Biochemist: The target is Transcriptional coactivator p15 (PC4) C-terminal domain-containing protein: MDTKNLKFTDETVELVEFIGEKKFSNTQSIKTLIIEKDGKRFISLQKWWRESTDEPWKEGKGFHLKVEEAKGLINDLDKALNRLA

The starting binder is: MKEYSPEEIERIAEKVGEVLEELAKTQTLEMFGKVKEKVEEILESYPSAALLKAVDRQLDKYFDFIPDLEIKALLFLIMIEVLEAIGEAEEAEQ

Structural biologist: Every structure and outcome here is a computed prediction, not a laboratory measurement.

Biochemist: What does F63→L + L74→T + E84→D do to the binder?

Structural biologist: Binder F63 contacts target K61, G62 and F63; L74 meets target L77, A80 and L81; E84 touches target F24 and salt-bridges to K22. Predicted binding is far weaker, with no reliable placement. Smaller side chains may undo both packing and charge pairing.

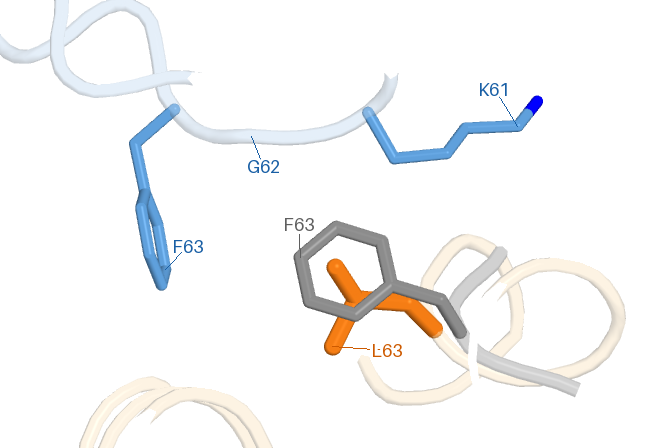
F63→L beside target K61, G62 and F63, with the old side chain gray, the new orange and the target blue. Each close-up shows one of several predicted models, with close polar atoms joined by dashes; the text goes by what most predictions agree on, which may be fewer bonds.

Biochemist: And A73→G + G87→K?

Structural biologist: Both lie in helix 4, A73 against target F63, L73 and L77, and G87 grazing target F24. The pair is expected to enhance affinity and becomes the incumbent. G73 only brushes those partners, while K87 packs against F24. Binder L69 gains target E69, and binder L83 gains target Q28. Glycine may let the helix settle, or lysine's long chain may add useful surface.

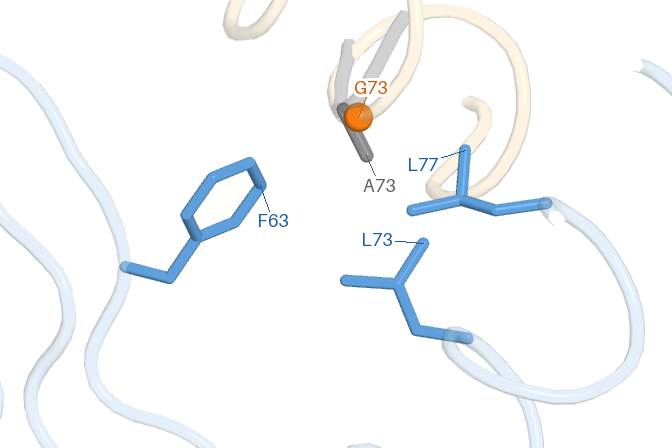
A73→G with target F63, L73 and L77.

Biochemist: What about F32→M + L69→M + E70→L?

Structural biologist: F32 touches target L84; L69 meets target F63, L65, E69 and L73; E70 lies against the similarly charged target D76. This is predicted to be very harmful, leaving the binding mode uncertain. Flexible methionines may fit less snugly, but no edit is isolated.

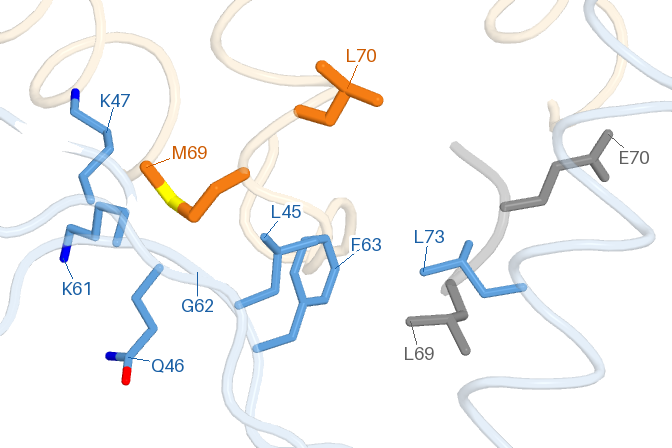
L69→M + E70→L overlaid on the earlier pose, with target K61, G62, F63 and L73.

Biochemist: How does L29→K + D60→L + E70→R fare?

Structural biologist: L29 skims target A80, D60 salt-bridges to target K47 and touches K61, and E70 faces target D76. The variant is far inferior by the score and lacks a dependable pose. Arginine could complement D76, but losing the K47 bridge may cost more.

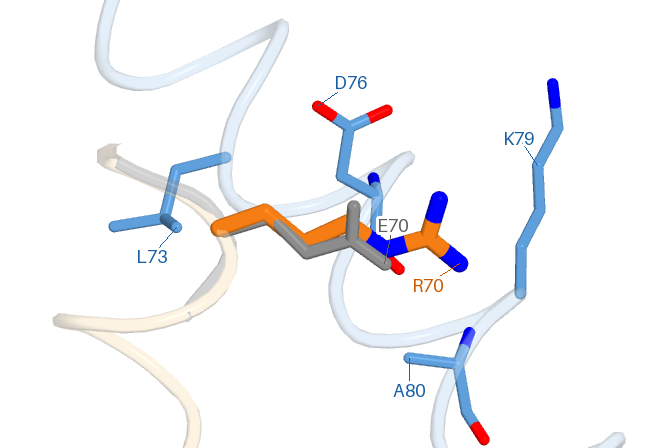
E70→R overlaid on the earlier pose, with target L73, D76, K79 and A80.

Biochemist: Take D56→Q + G73→F + L83→Q.

Structural biologist: D56 pairs with target K47, G73 brushes target F63, L73 and L77, and L83 rests on target F24, Q28 and K47. These edits are expected to hurt badly, and no convincing complex emerges. Phenylalanine probably crowds a tight spot, while the glutamines sacrifice charge and hydrophobic surface.

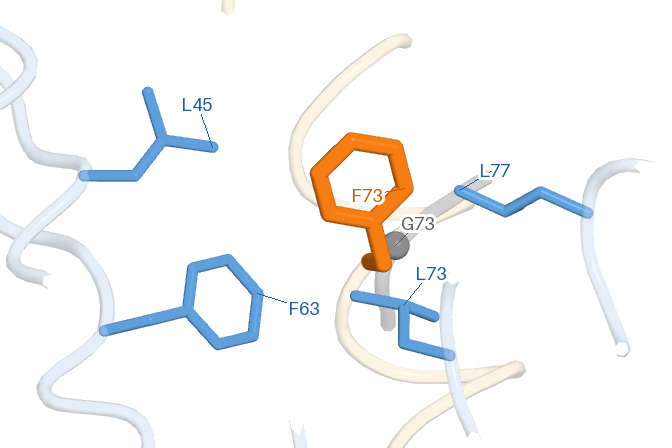
G73→F with target L45, F63, L73 and L77.

Biochemist: And L69→M + L74→F + F76→G?

Structural biologist: L69 contacts target F63, L65, E69 and L73, and L74 target L77 and A80. F76 spans target I30, L45, Q46, K47, G62 and F63. Predicted binding is much weaker, without a trustworthy arrangement. Removing that central ring plausibly leaves a cavity, though the other edits may contribute.

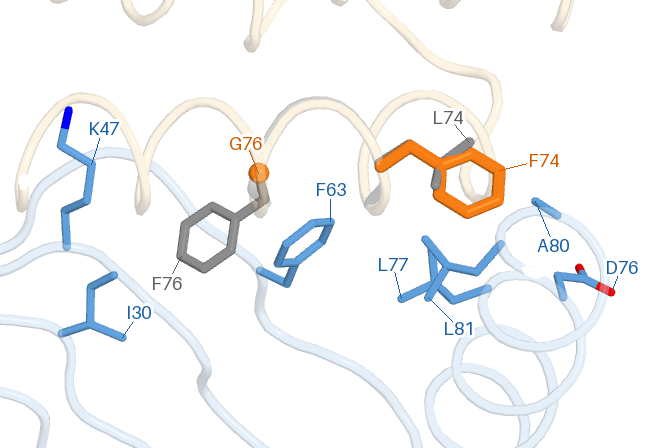
F76→G + L74→F overlaid on the earlier pose, with target I30, F63, L77 and A80.

Biochemist: What happens with G33→K + L43→I?

Structural biologist: Neither helix 2 residue touches the target consistently. The variant is superior by the score and becomes the incumbent. K33 now lies against target L84, while I43 stays clear. Lysine's hydrocarbon stem may extend the interface, and replacing glycine may steady the helix, although I43 could matter too.

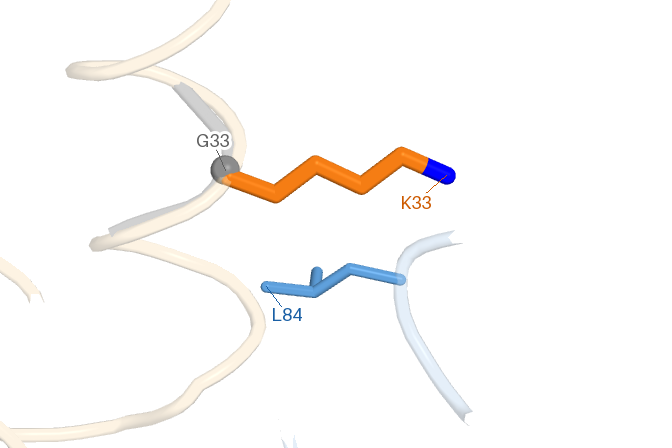
G33→K with target L84.

Biochemist: How about G73→W + F76→V?

Structural biologist: G73 grazes target F63, L73 and L77; F76 covers target I30, L45, Q46, G62 and F63. The pair is expected to reduce affinity sharply, and the pose becomes unreliable. Tryptophan likely overfills one site while valine underfills the other.

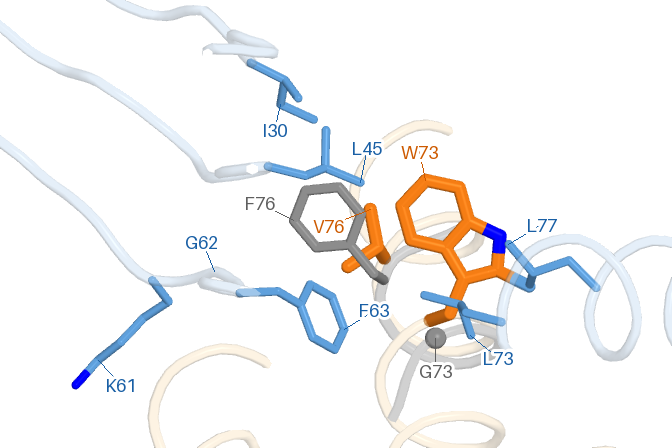
G73→W + F76→V with target I30, L45, F63, L73 and L77.

Biochemist: And E70→L + I86→Q?

Structural biologist: E70 adjoins target D76, while I86 has no stable target partner. Together they are predicted to be very harmful, with no credible placement. The contacts don't explain it, since leucine should relieve charge repulsion.

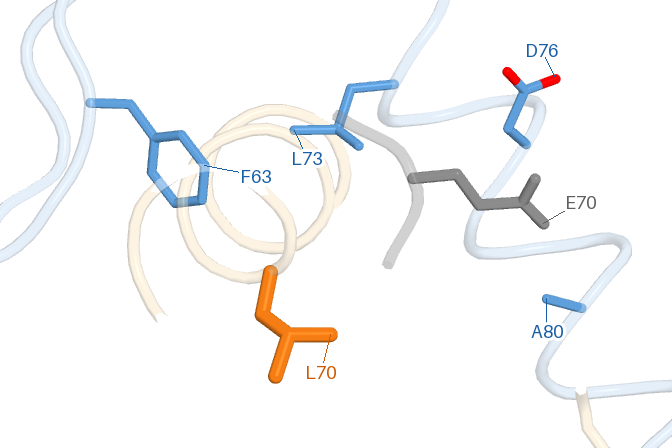
E70→L overlaid on the earlier pose, with target F63, L73, D76 and A80.

Biochemist: What about I9→G + E81→M?

Structural biologist: Neither I9, in helix 1, nor E81, in helix 4, holds a target contact. The edits are predicted to be harmless but offer no gain, so the incumbent stays. Both replacements also remain off the interface, which probably explains the tolerance.

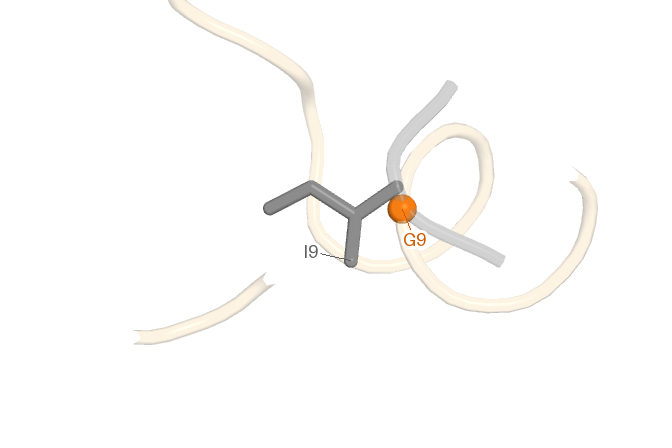
I9→G, with no target residue near enough to draw.

Biochemist: Consider D60→S + L69→M + E84→K.

Structural biologist: D60 and E84 bridge to target K47 and K22, also touching K61 and F24, respectively. L69 meets target F63, L65 and L73. Predicted binding is far weaker, and the binder's position is unresolved. Serine removes a charge pair, and lysine may repel target K22.

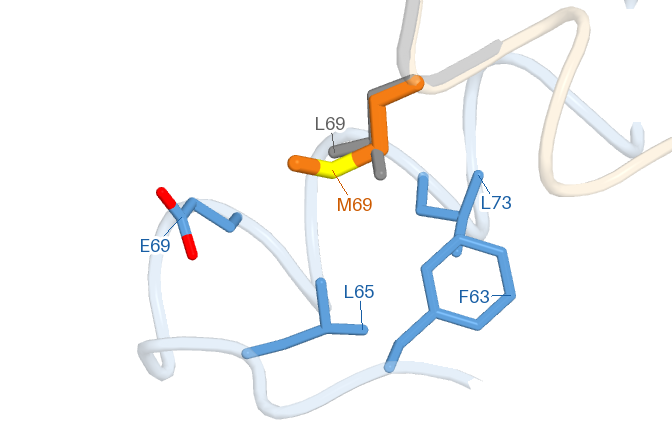
L69→M with target F63, L65, E69 and L73.

Biochemist: And K2→R + S45→K?

Structural biologist: K2, in a loop, and S45, in helix 2, lack lasting target contacts. Predicted binding is essentially unchanged, and the incumbent stands. Neither replacement engages the target, so the added charge presumably matters little.

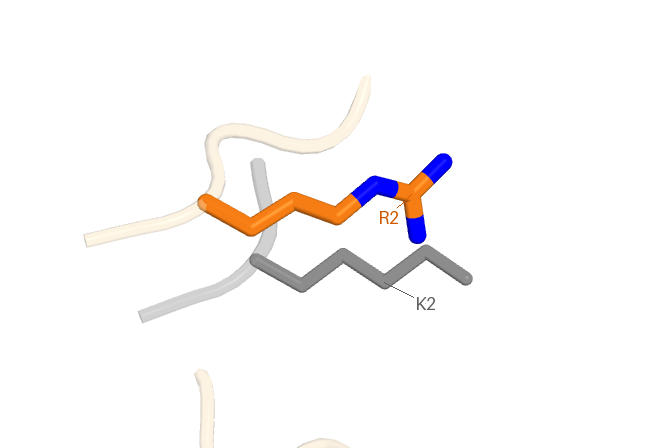
K2→R, with no target residue close enough to show.

Biochemist: What does K33→A + E70→L give?

Structural biologist: K33 leans on target L84, and E70 on target D76. The combination is expected to hurt greatly, yielding no dependable complex. Alanine may forfeit the L84 contact, but the two effects cannot be separated.

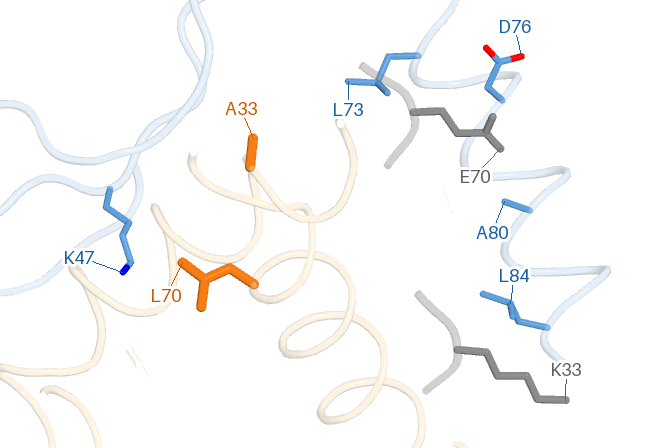
K33→A + E70→L overlaid on the earlier pose, with target L73, D76, A80 and L84.

Biochemist: And D60→Q + F76→H + M79→F?

Structural biologist: D60 bridges to target K47 and, like M79, touches target K61. F76 covers target I30, L45, Q46, G62 and F63. The variant is far inferior by the score, its pose uncertain. Polar histidine may suit that largely hydrophobic patch poorly, and glutamine cannot preserve the salt bridge.

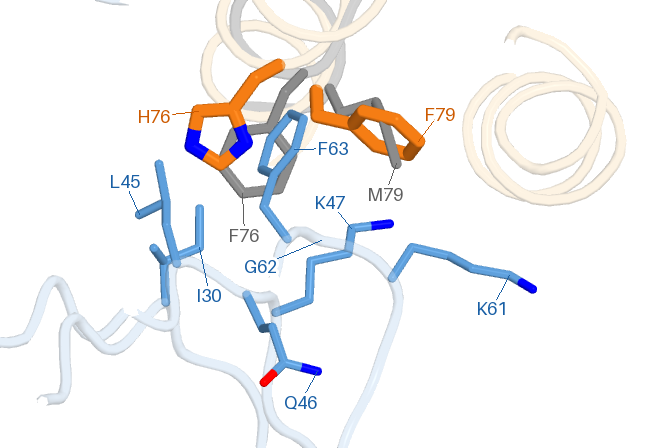
F76→H + M79→F overlaid on the earlier pose, with target I30, L45, K47, K61 and F63.

Biochemist: How does L77→V + L83→F compare?

Structural biologist: Binder L77 touches target L81, and L83 meets target F24, Q28, I30 and K47. The edits are expected to reduce affinity greatly. V77 loses its contact, probably being too short. F83 keeps the same partners, though its ring might fit awkwardly.

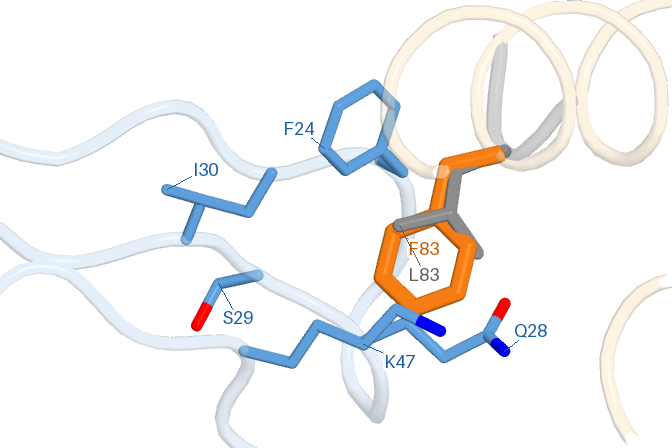
L83→F with target F24, Q28, I30 and K47.

Biochemist: And F32→H + L83→F + E84→Q?

Structural biologist: F32 rests on target L84, L83 on target F24, Q28, I30 and K47, and E84 touches target F24 while bridging to K22. Predicted binding is much weaker. H32 only grazes L84, F83 retains its partners, and Q84 keeps F24 but loses the bridge. Binder F76 gains target K47, apparently too little compensation.

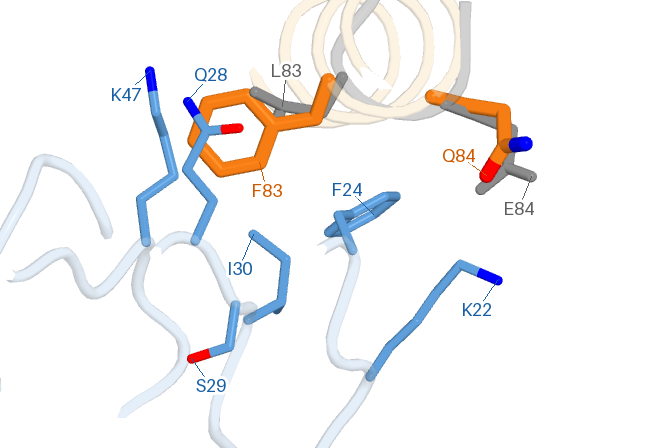
L83→F + E84→Q with target K22, F24, Q28, I30 and K47.

Biochemist: What about L51→V + F65→L + E70→L?

Structural biologist: L51 and F65, in helix 3, have no persistent target contacts; E70 sits against target D76. This set is predicted to be helpful and becomes the incumbent. L70 packs against target D76 and L77, while V51 and L65 stay off the interface. Trading repulsion for packing may help, but E70→L also appears in three far inferior variants. Its value may depend on its companions, or the helix 3 edits may supply the gain.

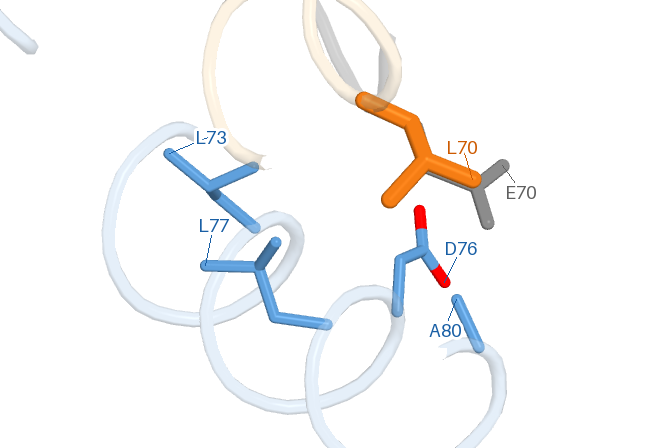
E70→L with target L73, D76, L77 and A80.

Biochemist: Which design is best overall?

Structural biologist: That one, carrying G33→K + L43→I + L51→V + F65→L + E70→L + A73→G + G87→K. It has a confidently modelled interface and far stronger predicted binding than the start: MKEYSPEEIERIAEKVGEVLEELAKTQTLEMFKKVKEKVEEIIESYPSAAVLKAVDRQLDKYFDLIPDLLIKGLLFLIMIEVLEAIKEAEEAEQ

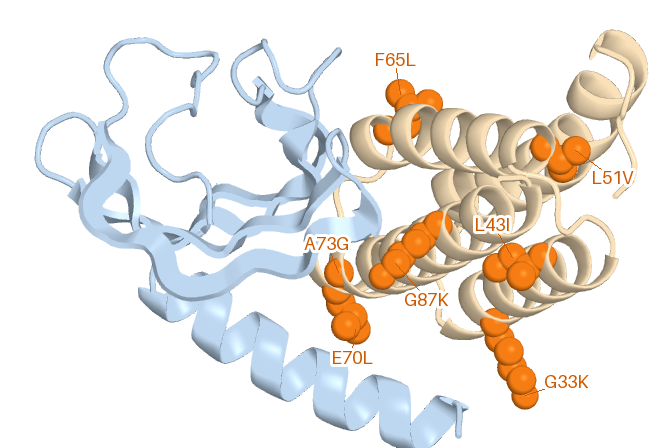
The final complex, target pale blue and binder pale orange, with side chains differing from the start as orange spheres.

Biochemist: So what does this target want from a binder?

Structural biologist: The predictions favor a hydrophobic helix 4: F76 over the target's strands, I80 and L83 near target I30, and L69, L74 and L77 against the target's helical leucines. Binder position 73 seems to need a tiny residue, while leucine at 70 suits some backgrounds.

Around that core, they favor aromatic binder F32 and F63, acidic D56, D60, D64 and E84 facing target K47, K61 and K22, and long lysines at binder 33 and 87 reaching target L84 and F24.

They disfavor bulk at binder 73, smaller or polar residues at 76, methionine at 69, phenylalanine at 83 and broken salt bridges. Every variant combines edits, so these preferences remain inferences.